Interviewer: The target is an ASCH domain-containing protein from a Thermoprotei archaeon.

Target sequence: MIAMTGSDLKIIRLGKVLCIKKKYLKLIFSGKKTTTIRRGIIKPKHRRVYLHSGGKIVGELEIKSVKYLTVKDLTERDARKDGFENKEELLDGLKKFYPDLNEDDYITILEFKLVK

Starting binder: MEDFLEELVEILLDEFEDLDYDAMYDDDGNLQADFFVEKDGRFLFIEVTSEENGFKVKVSKQFGEKFQDLFKGFFPDKSDLFKFLFNIIKKFEQ

Folding the sequences together gives this model.
């Protein structure tokens, strides 16, 4: 397998801003989504981050935990915490953002709590 | 164009310590890099989308509840894109 981007082979540090698609905001504010999943190895610099969505800052989150794994290691519980009903829906969602995603790709699960 | 966008990200992240970055494909299948800068409660947002013949760029800022679109344009020239991004980030950071 030839890697097509450098980002899936790099450690990326998450700064002060976490971007989440607008369509997931209701799930975050209702508590149904307490994680976000990114391709690659993401290391947060800060425990508190600004939530960016729909082109603006809409809130703040506290990073509770960071988990590193591969796509194939995702579980049904991981999917439900991310706001999906099952692993298949989670994987479909991830492939829209990362069309060349495969089972051996490293991913990061960031668990957070909304700070109101 | 995707190759240059990845290179651009690396260069800008080396130049600007406080620059945040995220990248993913948009709904049209184009690679989009989002840059974020925060200073003293002010935010600069830069959205660069790699297209077939160049780069679409959107820039906005926010301070508290106050939000302002600053720029929307297209750069066919990679050098012009870099100069634009470098200058706008540098001006924002002072």
């Amino acid at each position: 397998m030839i890697a097509m981007t450098g980002s899936d082979l790099k450690i990326i540090r998450l700064g002060k801003v976490l971007c989440i698609k607008k369509k997931y905001l209701k799930l975050i504010f209702s508590g149904k989504k307490t994680t976000t999943i990114r391709r690659g190895i993401i290391k947060p610099k800060h425990r508190r981050v600004y939530l960016h969505s729909g082109g603006k800052i809409v809130g703040e989150l506290e990073i509770k935990s960071v988990k590193y794994l591969t796509v194939k290691d995702l579980t049904e519980r991981d999917a439900r915490k991310d706001g999906f009903e099952n692993k298949e829906e989670l994987l479909d969602g991830l492939k829209k953002f990362y069309p060349d995603l495969n089972e051996d790709d490293y991913i990061t699960i960031l668990e957070f709590k909304l700070v109101k | 164009m995707e190759d240059f966008l990845e290179e651009l990200v690396e260069i800008l992240l080396d130049e600007f310590e406080d620059l945040d970055y995220d990248a993913m494909y948009d709904d049209d299948g184009n690679l989009q890099a989002d840059f974020f800068v925060e200073k003293d409660g002010r935010f600069l947002f830069i959205e660069v989308t790699s297209e077939e013949n160049g780069f679409k760029v959107k820039v906005s800022k926010q301070f508290g509840e106050k939000f302002q679109d600053l720029f929307k344009g297209f750069f066919p020239d990679k050098s012009d894109l870099f100069k634009f991004l470098f200058n706008i980030i540098k001006k924002f950071e002072q």

Designer: All structures and effects here are computed, and none has been confirmed by experiment.

Interviewer: The first mutant is Q62N. The binder's Q62, on strand 4, touches target K56 and I57 and hydrogen-bonds to the I57 backbone. What happens?

Designer: It is predicted to weaken binding, and no reliable pose emerges. The shorter amide may fit poorly in this design.

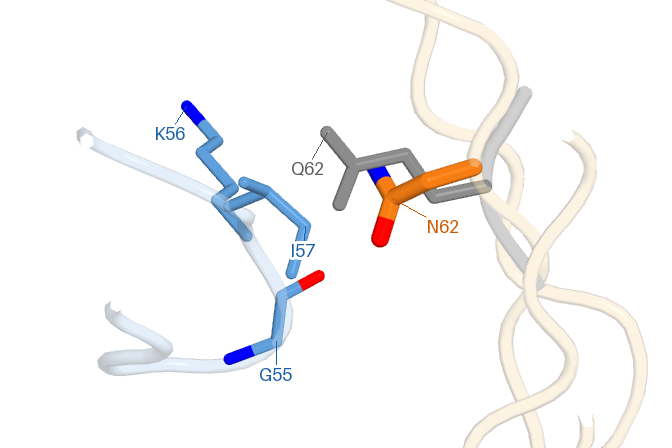
Q62N near target G55, K56 and I57, with the old side chain gray, the new one orange and target residues blue. Here and below, any dashes link polar atoms that lie close in one sampled model; the text goes by what most predictions agree on, which may be fewer bonds.

Interviewer: What about D22Q, on strand 1, where the aspartate forms a salt bridge with target R38?

Designer: The predicted effect is positive, making this the working design. Q22 hydrogen-bonds to target R38 and the backbone of V17 and C19, probably helped by its longer reach and an amide that both donates and accepts. The pose shifts too: binder D27 pairs with target K23, while binder E10 loses target K10.

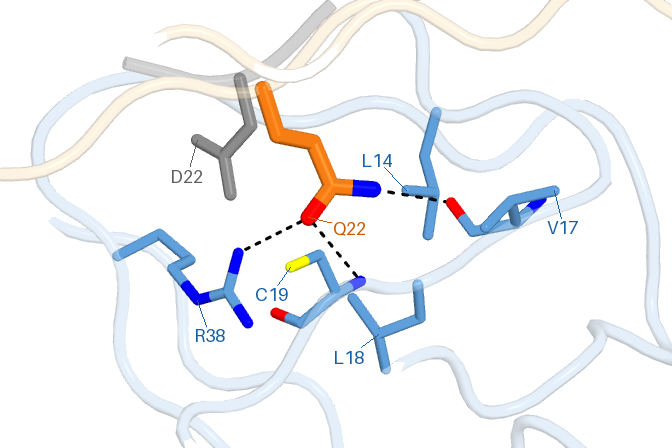
D22Q with target V17, C19 and R38.

Interviewer: Next is F43W/S60H. Binder F43 rests against target V17, Y50 and I57, and S60 hydrogen-bonds to the target's G55 backbone.

Designer: Together they are predicted to weaken binding. Both keep those contacts, and W43 also reaches target K16, but the pose moves and binder F45 loses target V17. Extra bulk at either position could be responsible.

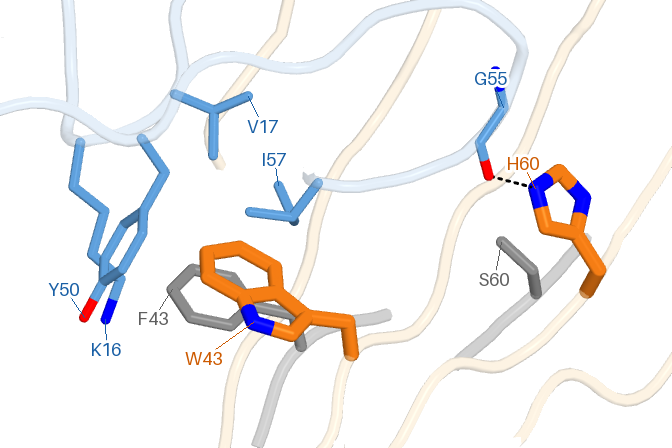
F43W/S60H with target K16, V17, Y50, G55 and I57.

Interviewer: And Q62Y, replacing the glutamine bonded to the target's I57 backbone?

Designer: The predicted effect is strongly negative, with no dependable placement of the binder. A rigid ring probably cannot reproduce the amide's bonding.

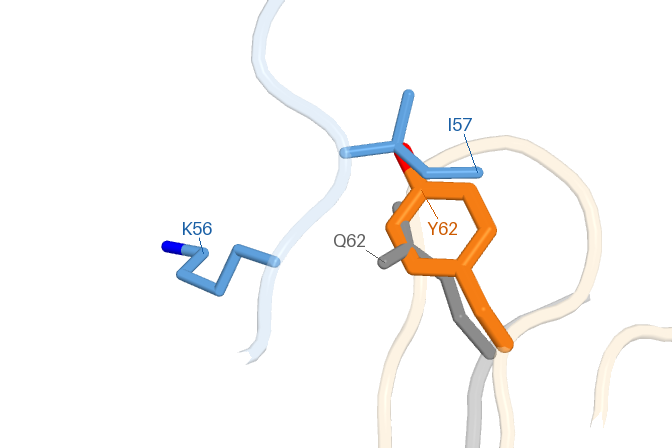
Q62Y with target K56 and I57.

Interviewer: D27Y changes the loop aspartate that pairs with target K23. How does it fare?

Designer: It is predicted to weaken binding, and the pose becomes uncertain. Losing the charge that complements the lysine is a plausible cause.

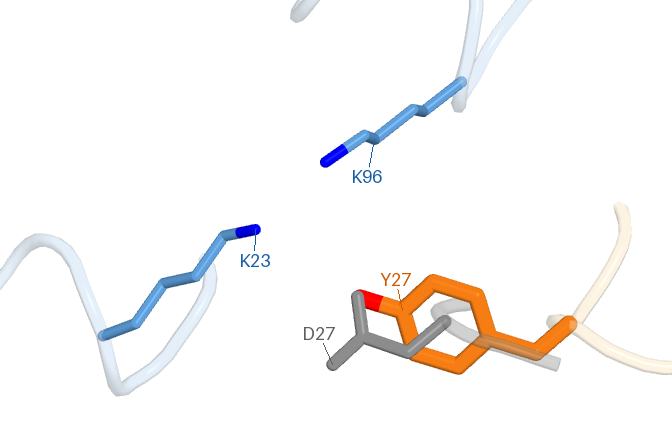
D27Y with target K23 and K96.

Interviewer: Now Y25H/F67Y. Binder Y25 lies against target F97 and P99, and F67 against target K56.

Designer: This pair is predicted to strengthen binding and is carried forward. H25 keeps those neighbors and hydrogen-bonds to the F97 backbone, partly through its own backbone, while Y67 stays beside K56. The bonding may help, but neither mutation appears alone, so neither can take the credit.

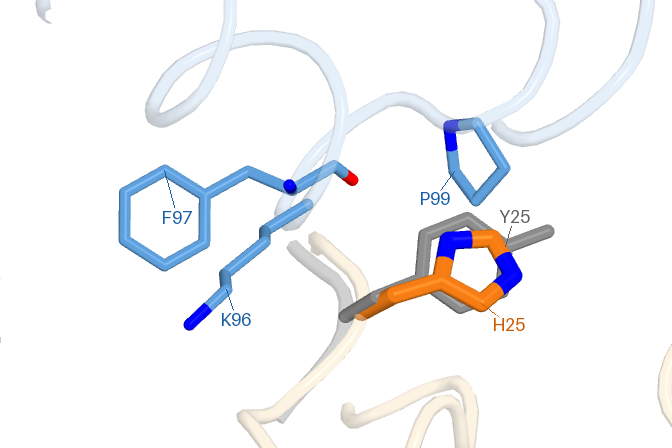
Y25H with target K96, F97 and P99.

Interviewer: What does E47I do? That strand 3 glutamate hydrogen-bonds to the target's G55 backbone.

Designer: The predicted effect is positive, and I47 joins the working design. It gives up the bond and sits against target G54. A glycine loop exposes backbone, which a nonpolar side chain may cover without the cost of burying a charge.

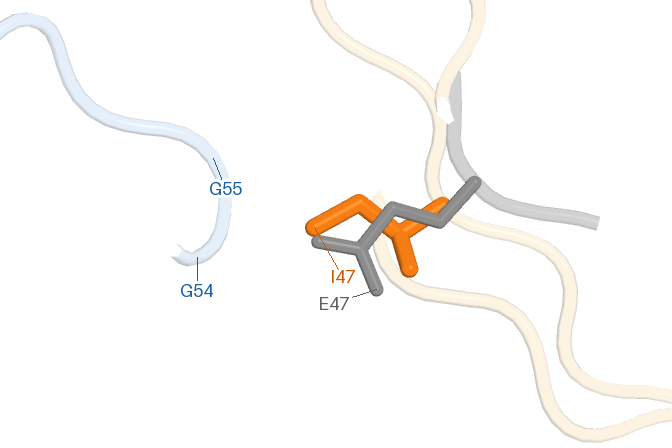
E47I with target G54 and G55.

Interviewer: Then comes D27E/F45Y. Binder D27 pairs with target K23, and F45 contacts target H52, G55 and I57.

Designer: Binding is predicted to weaken sharply, and no trustworthy pose remains. The longer acid might misalign the salt bridge, or the hydroxyl might crowd the ring's site; this mutant cannot separate the two.

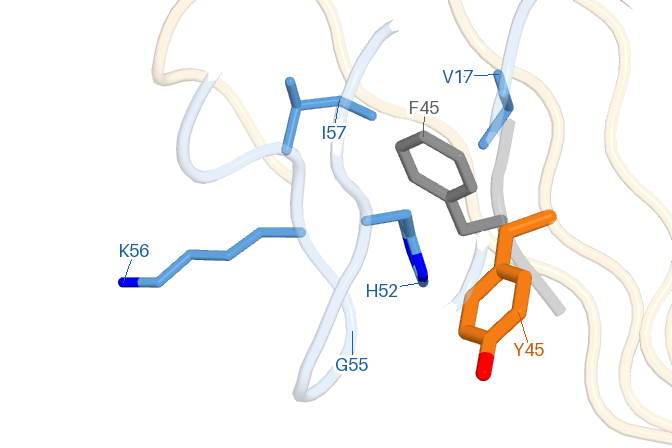
F45Y with target V17, H52, G55, K56 and I57.

Interviewer: How about E93L, on helix 2, where the glutamate has no lasting contact with the target?

Designer: Predicted binding is essentially unchanged, so E93 stays. The leucine also lies away from the interface, which likely explains it.

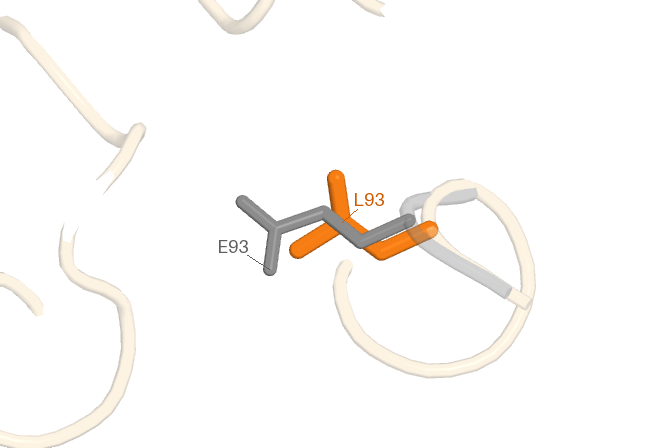
E93L, with no target residue close enough to draw.

Interviewer: D27R swaps the partner of target K23 for arginine. What follows?

Designer: A large negative effect is predicted. R27 finds no stable partner, and binder M24 loses target R38, although binder Q32 gains a hydrogen bond to target K21. The salt bridge is gone, and like charges probably repel.

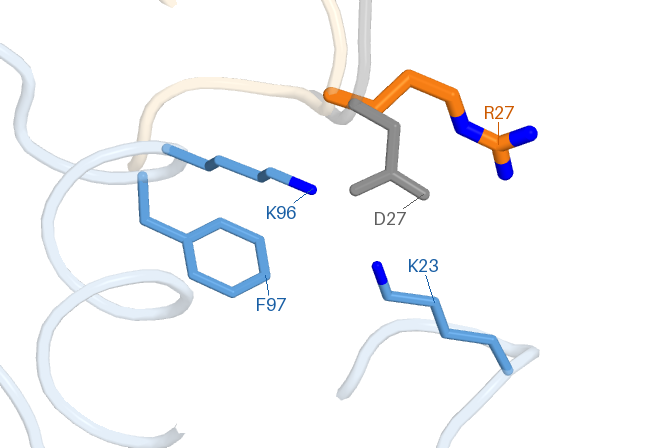
D27R with target K23, K96 and F97.

Interviewer: Take I11L/Q62N. Binder I11, on helix 1, makes no regular target contact, while Q62 bonds to the target's I57 backbone.

Designer: The combination is predicted to weaken binding greatly. L11 remains off the interface, and N62 bonds to the backbone of both target G55 and I57. These contacts don't explain the loss, and I cannot assign it to either mutation.

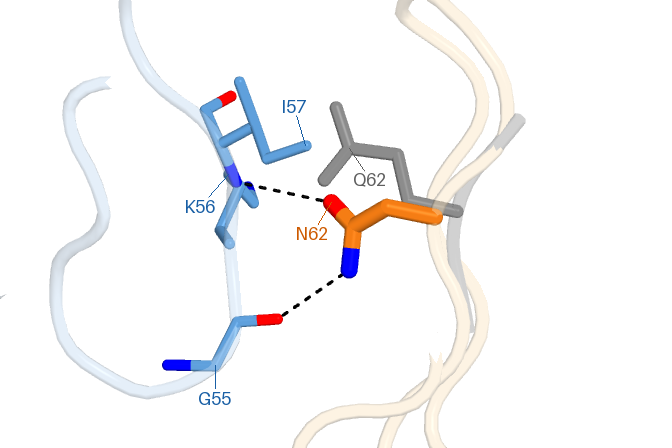
Q62N with target G55, K56 and I57.

Interviewer: On strand 2, F36I replaces a ring lying against target V17 and C19. What is the outcome?

Designer: It is predicted to strengthen binding and becomes the working design. I36 touches only V17, but binder F45 now reaches V17 too, and binder E38 settles against target K16. The smaller, strand-favoring side chain may let its neighbors approach more closely.

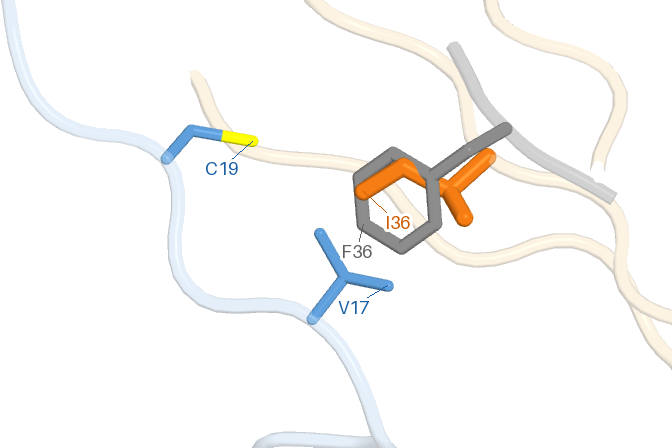
F36I with target V17 and C19.

Interviewer: And M24P? That strand 1 methionine nestles among target K21, R38, F97 and Y98.

Designer: Here the predicted effect is negative. Of those contacts, proline retains just F97. It lacks methionine's flexible reach and may also distort the strand.

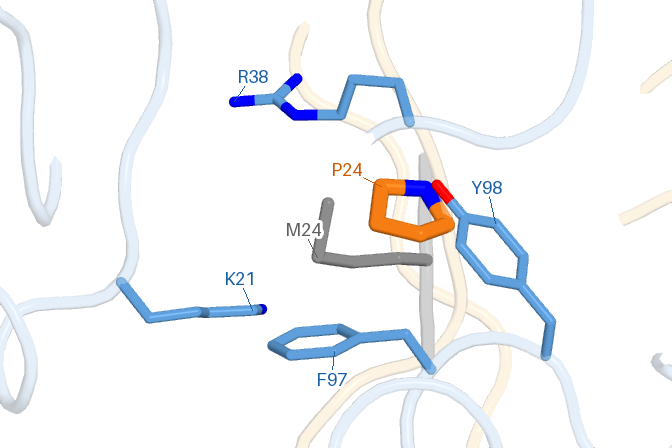
M24P with target K21, R38, F97 and Y98.

Interviewer: What about Q62W, at the glutamine that bonds to the target's I57 backbone?

Designer: It is predicted to weaken binding severely. Tryptophan leans on target K56 and I57, but the hydrogen bond disappears. As with tyrosine, aromatic bulk seems a poor substitute for an amide here.

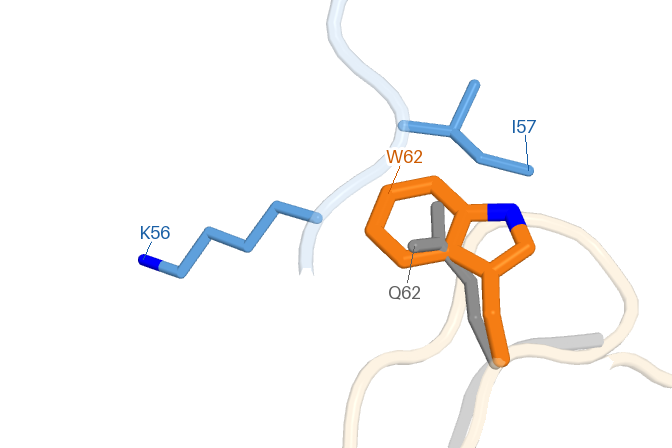
Q62W with target K56 and I57.

Interviewer: D34F changes a strand 2 aspartate touching target C19. How does that go?

Designer: Binding is predicted to weaken. F34 still touches C19, but binder M24 loses target R38 and F97, suggesting that the ring disturbs the neighboring fit.

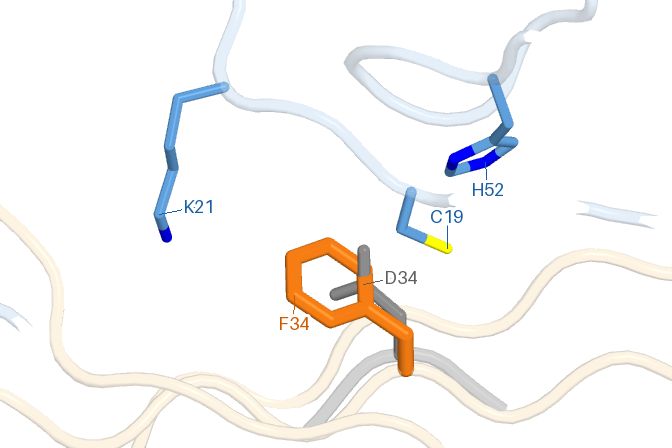
D34F with target C19, K21 and H52.

Interviewer: Now Q62N alone, on the current working design, where Q62 still touches target I57 and bonds to its backbone.

Designer: The predicted effect is about neutral, so Q62 stays. N62 keeps that bond and adds one to the target's G55 backbone, while binder E38 loses its close fit against target K16. Given the earlier mutants, tolerance for asparagine seems to depend on the surrounding sequence.

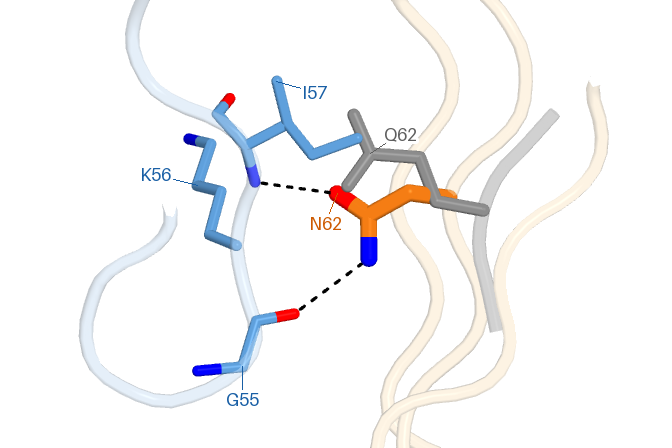
Q62N with target G55, K56 and I57.

Interviewer: And Q32D, where the strand 2 glutamine only grazes target K21?

Designer: Predicted binding hardly changes, and Q32 is retained. D32 forms a salt bridge with K21, but pairing may barely repay the cost of taking both charges from water.

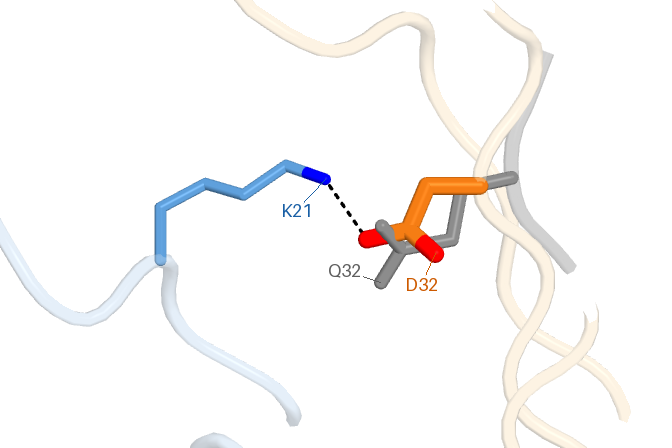
Q32D with target K21.

Interviewer: Which design is best overall?

Designer: It is D22Q/Y25H/F36I/E47I/F67Y, which has a confidently modelled interface and is predicted to bind far more strongly than the start.

Final sequence: MEDFLEELVEILLDEFEDLDYQAMHDDDGNLQADFIVEKDGRFLFIIVTSEENGFKVKVSKQFGEKYQDLFKGFFPDKSDLFKFLFNIIKKFEQ

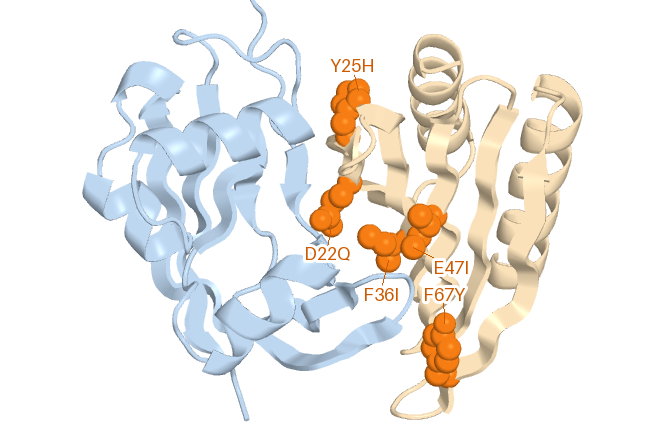
The final complex, with the target pale blue, the binder pale orange and side chains that differ from the start as orange spheres.

Interviewer: So what does this target want from a binder?

Designer: The predictions favor a sheet that combines backbone hydrogen bonds with closely fitted nonpolar side chains. Binder Q22 supplies an amide for the target's V17 and C19 backbone and for R38, and Q62 supplies one for the I57 backbone. Flexible M24 fits among target K21, R38, F97 and Y98, with binder H25, favored alongside Y67, bonding to the F97 backbone. Isoleucines at binder positions 36 and 47 suit target V17 and G54, while binder F43 and F45 cover the patch around target V17 and I57. Binder D27 offers a negative charge to target K23.

The predictions disfavor aromatic rings at binder positions 34 and 62, proline at 24, and tyrosine or arginine at 27. They also disfavor F43W/S60H, D27E/F45Y and I11L/Q62N, though only as pairs. An added contact or salt bridge does not by itself guarantee better predicted binding.